The target is a DUF6193 family natural product biosynthesis protein from an unclassified Streptomyces, possibly a single domain of it.

Target sequence: MESIEEEAGSADESVAAKWADVLSCDPDLIDRAVPRTAYSHLSLRQFYPMVGHGVLFLRRSTRWPYARDVATAYPLFKGGYRVFRDSDRTELGEVDTVEEAYALIAAHLPDDCGRPSR

Starting nanobody, numbered sequentially along the chain: QVQLQESGGGLVQPGGSLRLSCAASGLTFNSYAMGWFRQAPGKEREFVAMIMIMFDITDYADSVKGRFTISRDNGKNTVYLQMDSLKPEDTAVYYCAAVPSSGLARPKELSPDSWGQGTQVTVSS

Backbone model:
Amino acid sequence: MESIEEEAGSADESVAAKWADVLSCDPDLIDRAVPRTAYSHLSLRQFYPMVGHGVLFLRRSTRWPYARDVATAYPLFKGGYRVFRDSDRTELGEVDTVEEAYALIAAHLPDDCGRPSR
Amino acid sequence: QVQLQESGGGLVQPGGSLRLSCAASGLTFNSYAMGWFRQAPGKEREFVAMIMIMFDITDYADSVKGRFTISRDNGKNTVYLQMDSLKPEDTAVYYCAAVPSSGLARPKELSPDSWGQGTQVTVSS
């Protein structure tokens, strides 16, 4: 039943290891609710997570240049999140909660998941 | 270490416009969020606008949204606040503020670690 590929997949292992790092990272680097909520979406676990400047980025590639067509939830100083797809600077919405932000991101994934946004 | 210098304040009639500038030095500009707070006499300092420099993501207090625009010029390490449709209630000392990336995890608990000296904006007929 057990597959060597499931245990030894190098790209999948790199993504999984990075998620483990991000989910346990110092809460002074990012609000932990952010990666936890992202991880609760199965469709987002496949992407390589990166944290910087209090923001979680999800990338479709582990190899540079990284596609930036998975949207990002930017925390706002007034509270809530502004959700942008950085590849074309399309604002998907401004929402009050991290849960709303990641629901919006998951609904607008690049694989022909709906109407084009600009 | 980090130094912030505001300019562009002044006296203006209601409905008028001003543009504030904040030049930053002693920092890695792209690693900061920068913006503006204001304090009217007898009132607490309040959030006006902020920009995450690296990402060009802006945020505004509800009282100024639609009238004020924050922007940056990375080549000059400068943030601007364009203030249009000014009202008497906008009268305050405006402070430039900077938040390093280490302070961005919980931006609603906003605690800038660097402040300018302030520039007076007076909106009066």

All structures and binding outcomes here are computational predictions, and none has been measured.

The first step makes three substitutions in the binder: I to Y at position 57 and D to S at position 59, both in CDR2, and L to E at position 110 in CDR3. I57 packs against the target's Y74 and F84, and L110 against its F77. D59 rests on the target's L76 and K78 and hydrogen bonds to the backbone of F77 and K78. The variant comes out far behind in the prediction. It has no reliable pose, so its contacts are unknown. Crowding at 57, weakened hydrogen bonding at 59 or a charge beside an aromatic ring could each contribute.

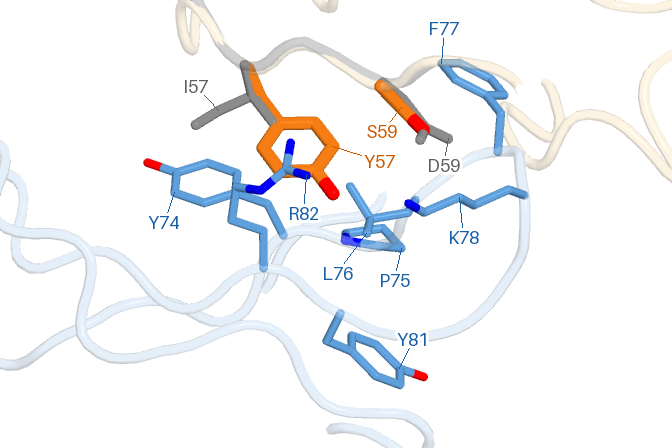
I to Y at 57 and D to S at 59, laid onto the parent's pose near target Y74, F77, K78 and R82, with old side chains gray, new ones orange and target residues blue. Here and below, any dashes link polar atoms that lie close in one sampled model; a bond that most other predictions lack is treated as absent in the text.

Again from the starting sequence, CDR2 receives M to K at position 50, D to W at position 56 and D to Q at position 59. M50 lies against the target's F77, D56 makes a backbone hydrogen bond to its R89, and D59 holds the F77–K78 backbone. The result is a large predicted loss. The model cannot place this binder confidently. A charge at the hydrophobic contact with F77 is one plausible cost, though it cannot be separated from the other substitutions.

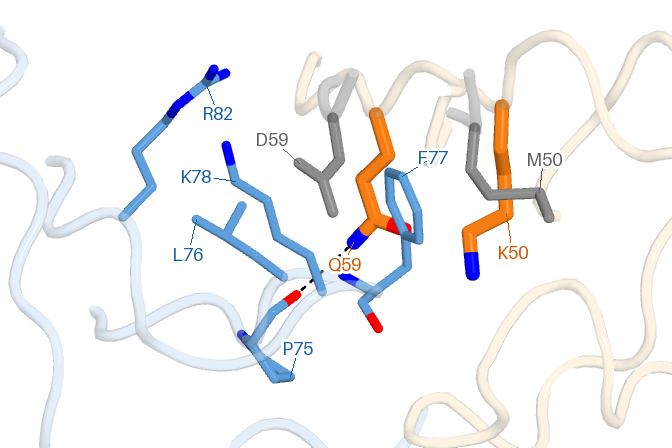
M to K at 50 and D to Q at 59, with target L76, F77, K78 and R82.

The next step combines I to V at position 57 with S to R at position 102 and E to I at position 109, the latter two in CDR3. I57 sits on the target's Y74 and F84, S102 grazes its D28, and E109 has no lasting contact. The combination is computed to be favorable and becomes the parent sequence. V57 keeps both aromatic partners and adds the target's R82, while R102 only brushes the target and I109 stays clear of it. Nearby, the binder's T58 gains a further hydrogen bond to R82, D59 forms a salt bridge with K78, and the backbone of Y60 hydrogen bonds to K78. The smaller valine may let this stretch settle closer, but the credit belongs to the set.

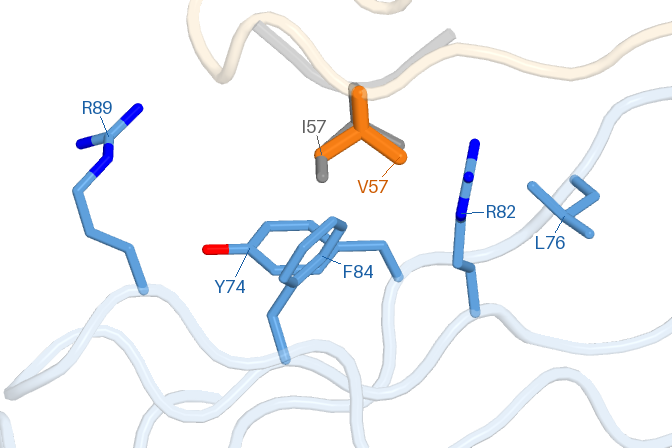
I to V at 57, with target Y74, R82 and F84.

Two CDR2 neighbors now change together, M to F at position 54 and F to Q at position 55. Both pack against the target's H53, and F55 also reaches its V55, F57 and Y74. The pair is computed to be strongly unfavorable. No dependable pose emerges. Glutamine is probably a poor replacement for a ring nestled among aromatic side chains, although the change at 54 may matter too.

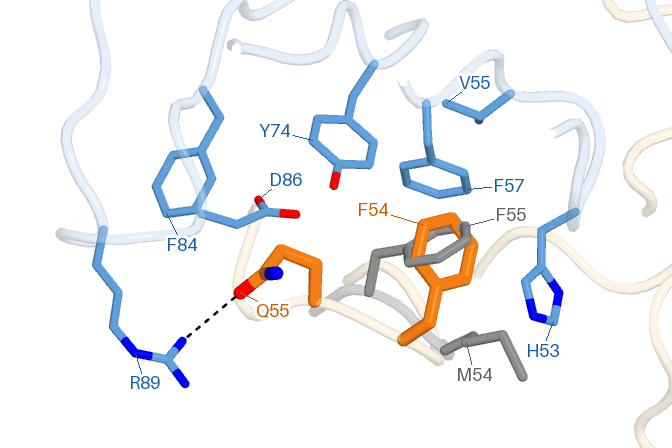
M to F at 54 and F to Q at 55, with target H53, V55, F57 and Y74.

Another CDR2 pair follows, M to T at position 54 and T to A at position 58. M54 leans on the target's H53, and T58 hydrogen bonds to its R82 through both backbone and side chain. The prediction puts this variant far behind the parent sequence. Its placement is uncertain, but threonine has less reach than methionine and alanine lacks a hydroxyl, so either contact could suffer.

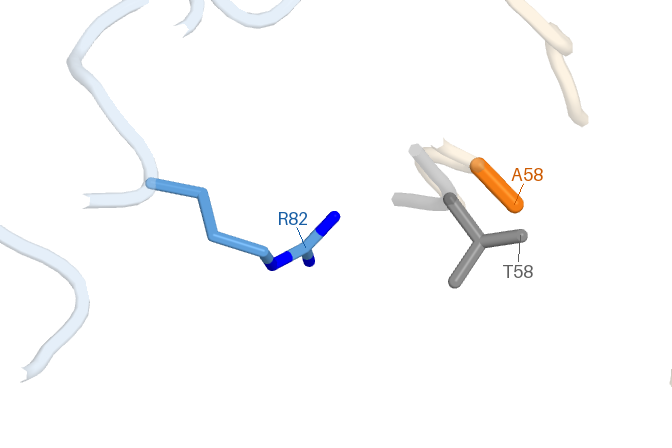
T to A at 58, with target R82.

This step pairs S to D at position 31, in CDR1, with V to I at position 57. S31 only skims the target's H53, while V57 packs on its Y74, R82 and F84. A large predicted loss follows. D31 stays marginal, and I57 no longer packs on R82. The added T58 hydrogen bond and the Y60 bond to K78, which arrived alongside valine, both disappear. That supports a preference for valine at 57, although the aspartate may share responsibility.

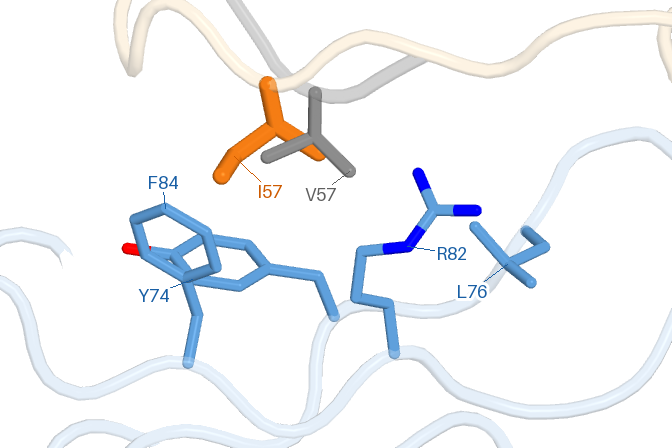
V to I at 57, with target Y74, R82 and F84.

A single substitution comes next, P to M at position 112 in CDR3, where the proline packs against the target's F77. It comes out ahead in the prediction and joins the parent sequence. M112 makes only glancing contact with F77, and the binder's F55 loses touch with the target's V55, so the contacts do not explain the gain. Removing proline's backbone constraint may help the loop settle.

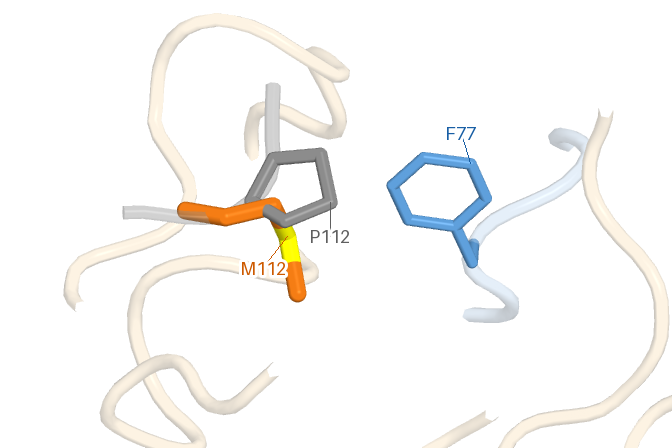
P to M at 112, with target F77.

In CDR2, M to W at position 52 replaces a side chain that rests on the target's Y74. The substitution is computed to be unfavorable. W52 packs on Y74 and P75 and hydrogen bonds to the backbone of H53, and new salt bridges form with the target's R89 and K78. However, the binder's M50 leaves F77, its F47 leaves K78, and D59 loses its hydrogen bond to the K78 backbone. The bulky ring seems to win local contacts by shifting the binder away from more valuable ones.

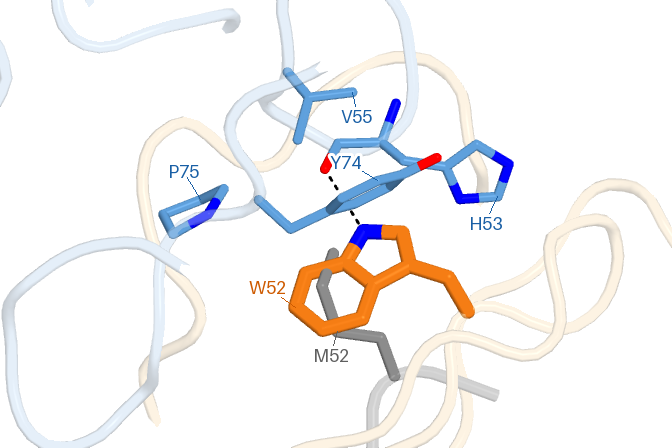
M to W at 52, with target H53, Y74 and P75.

The following step makes L to P at position 104, a CDR3 residue lying against the target's P75 and F77. The predicted loss is large. The model finds no convincing pose. Proline shortens the side chain's reach and restricts the backbone, either of which could disturb how the loop covers F77.

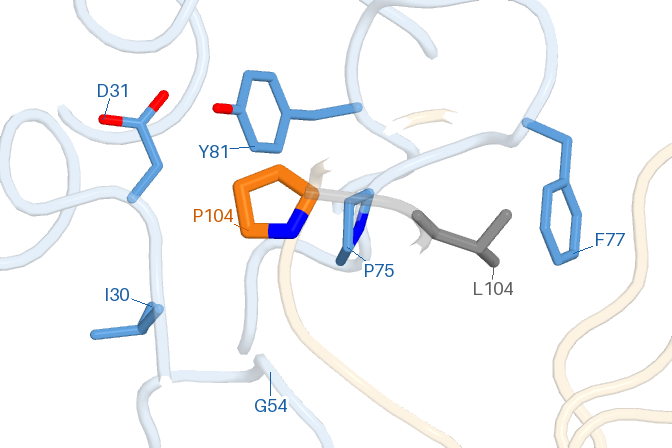
L to P at 104, with target P75 and F77.

Position 50 is now tested alone, with M to V replacing a CDR2 side chain that packs on the target's F77. This design falls far behind in the prediction, with no trustworthy pose. Valine is hydrophobic but short and branched, whereas the lysine tried earlier is long but charged. The site probably needs both length and a nonpolar surface, which methionine supplies.

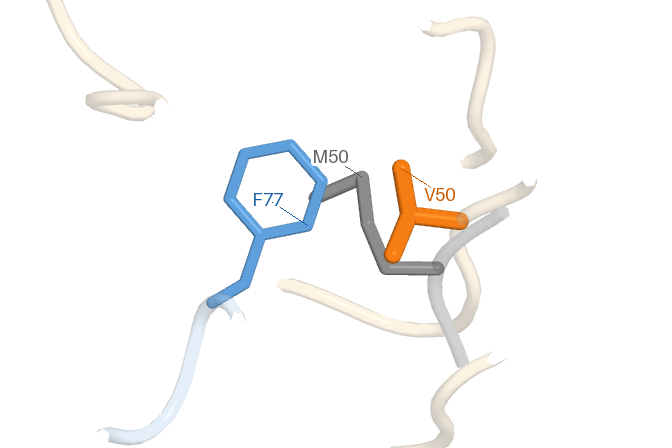
M to V at 50, with target F77.

Three substitutions then arrive together: V to L at position 57, L to F at position 104 and A to K at position 105. V57 contacts the target's Y74 and R82, L104 covers its P75 and F77, and A105 lightly touches its D31. The set is computed to be strongly unfavorable. F104 keeps the same partners, and K105 forms no stable contact despite the nearby aspartate. L57 retains Y74 but loses R82, and T58 loses its added hydrogen bond to R82. This echoes isoleucine at 57 and suggests that extra bulk there disturbs the fit, though the CDR3 changes may also cost something.

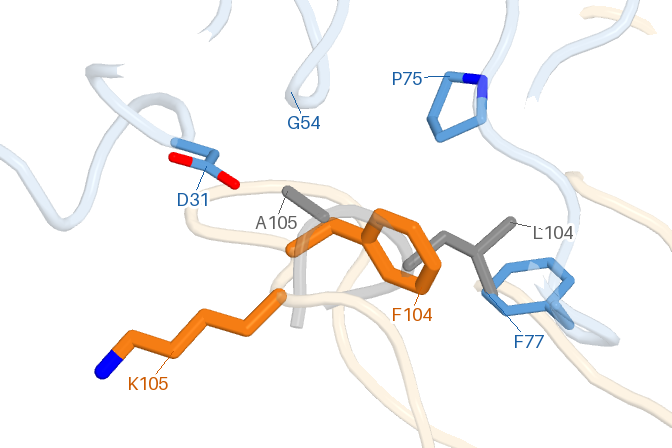
L to F at 104 and A to K at 105, with target D31, P75 and F77.

The next variant carries V to P at position 57 and A to S at position 105. The valine packs on the target's Y74 and R82, and the alanine sits at the fringe of its D31. Again the prediction is a large loss, and no pose is well supported. Proline is close to valine in size, but it may distort the backbone that presents T58 and D59 to the target. The serine's share is unknown.

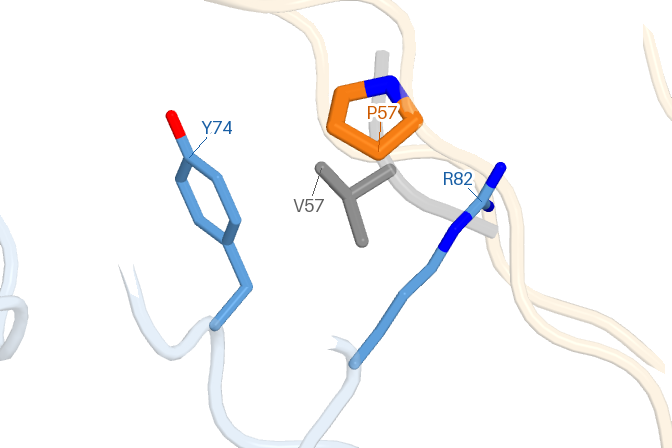
V to P at 57, with target Y74 and R82.

This step introduces S to L at position 31, F to W at position 55 and D to E at position 59. S31 grazes the target's H53, and F55 packs among its H53, F57 and Y74. D59 has its backbone hold on F77 and K78 and its salt bridge to K78. The variant comes out far behind in the prediction. L31 now packs on H53, and W55 keeps its partners while adding a backbone hydrogen bond to R89. E59 preserves the bonds to the target's backbone but loses the salt bridge. That may matter, but these largely similar contacts do not readily explain so big a drop.

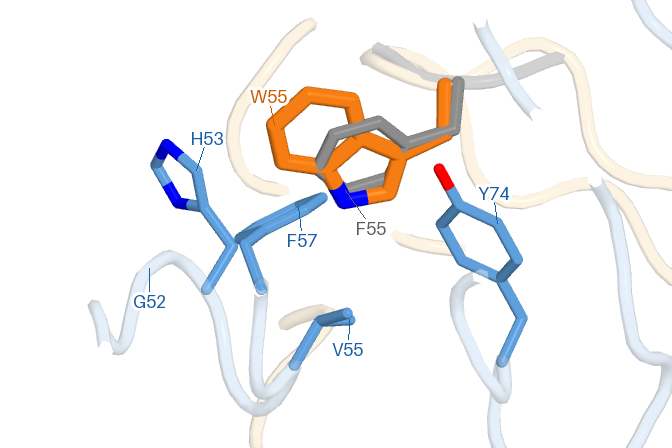
F to W at 55, with target H53, F57 and Y74.

On its own, S to I at position 31 replaces the CDR1 serine that skims the target's H53. It is computed to be strongly unfavorable. I31 makes no steady contact with the target, and the rest of the interface looks unchanged, so the contacts leave this result unexplained.

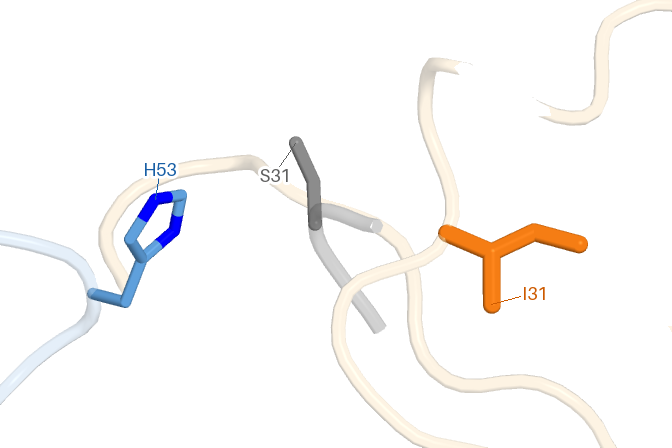
S to I at 31, with target H53.

CDR3 then receives P to A at position 107 and S to D at position 111. P107 packs against the target's F77, while S111 has no regular contact. The pair gives a predicted gain and is carried into the parent sequence. A107 still packs on F77, and D111 remains off the interface. Elsewhere in the loop, R102 now packs on the target's H53, A105 meets its P75, and R106 hydrogen bonds to the backbone of its D28, although M52 in CDR2 loses Y74. The loop appears to reseat itself, perhaps through release of the proline, but neither substitution is tested alone.

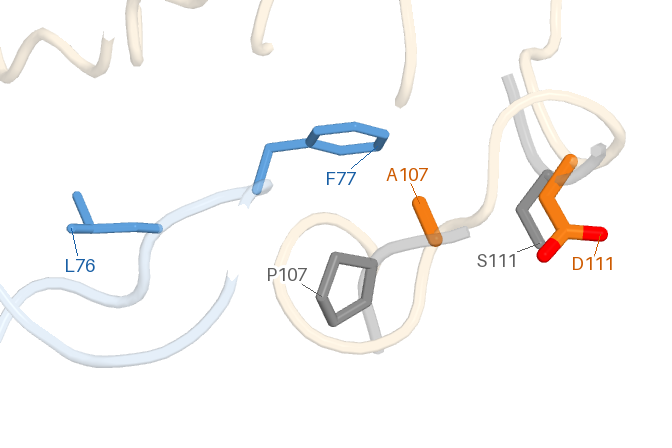
P to A at 107 and S to D at 111, with target L76 and F77.

Back in CDR1, S to Y at position 31 again replaces the serine at the edge of the target's H53. The prediction is essentially unchanged, and the parent sequence keeps serine. Y31 does pack on H53, so an added contact need not improve a design. Its tolerance also argues against size alone as the problem with isoleucine, although the parent sequence differs between those steps.

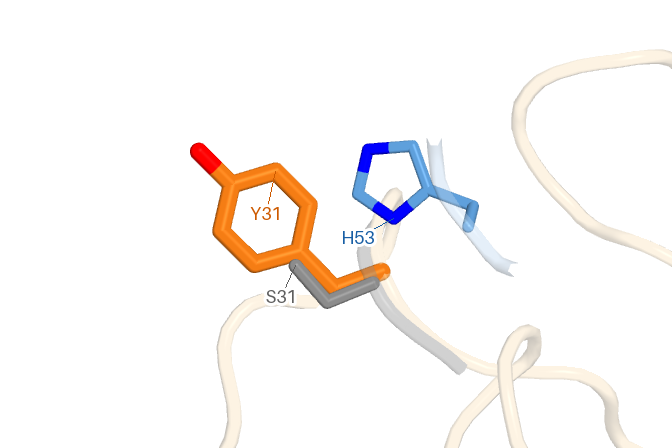
S to Y at 31, with target H53.

Position 59 is now changed alone, from D to M. The aspartate packs on the target's L76 and K78, hydrogen bonds to the F77–K78 backbone and pairs with the charge of K78, while lying near the like-charged E94. The outcome is a large predicted loss. M59 packs on L76 and F77 but makes none of those polar bonds, and the neighboring V57 and T58 lose contacts with F84 and R82. Hydrophobic packing apparently cannot replace a short carboxylate that anchors this stretch, which fits the losses in variants carrying serine, glutamine or glutamate here.

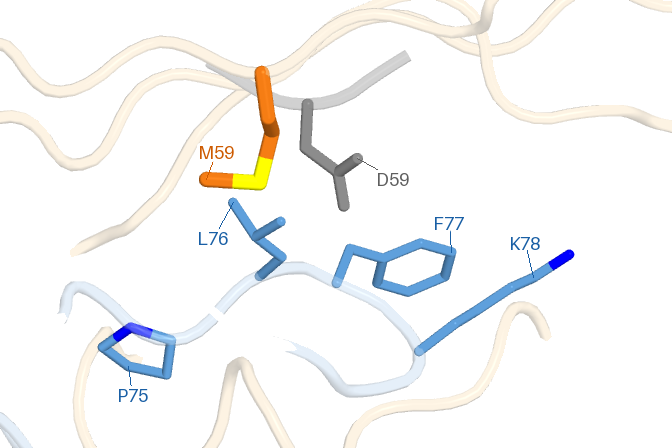
D to M at 59, with target L76, F77 and K78.

The best design overall carries I to V at position 57, S to R at 102, P to A at 107, E to I at 109, S to D at 111 and P to M at 112. It comes out far ahead of the start in the prediction, with a confidently modelled interface.

Final sequence: QVQLQESGGGLVQPGGSLRLSCAASGLTFNSYAMGWFRQAPGKEREFVAMIMIMFDVTDYADSVKGRFTISRDNGKNTVYLQMDSLKPEDTAVYYCAAVPSRGLARAKILDMDSWGQGTQVTVSS

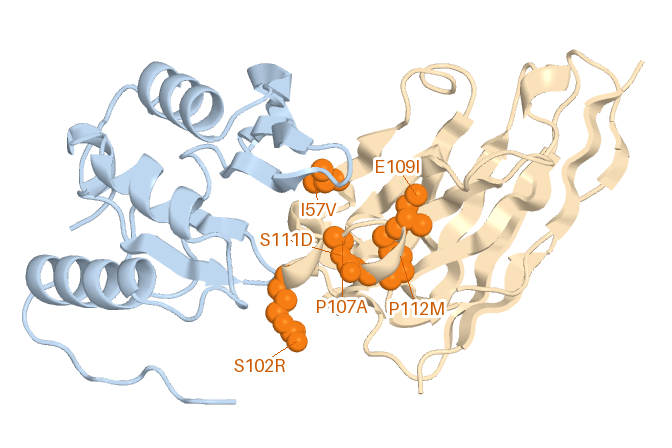
The final complex, with the target pale blue, the binder pale orange and side chains that differ from the start as orange spheres.

The predictions favor a binder that surrounds the target's F77 with nonpolar side chains, here F37, F47, M50, L104, A107 and M112. Beside that cluster, they favor aspartate at 59 to bind the F77–K78 backbone and the charge of K78, with threonine at 58 bonding to R82. Position 57 appears to need a compact hydrophobic residue, valine, against the strand residues Y74, R82 and F84. The binder's F55 supplies a ring for the target's H53, F57 and Y74, while M54 packs on H53, though neither is tested alone. In CDR3, the favored design lacks the prolines at 107 and 112 and brings arginines against the target's H53 and D28.

The predictions argue against shortening M50, replacing D59, or introducing tryptophan at 52, isoleucine at 31 or proline at 104. Less certainly, they also disfavor bulk or proline at 57 and charge next to F77. Extra contacts at the edge bring no predicted benefit when they come at the expense of the hold on F77, K78 and R82.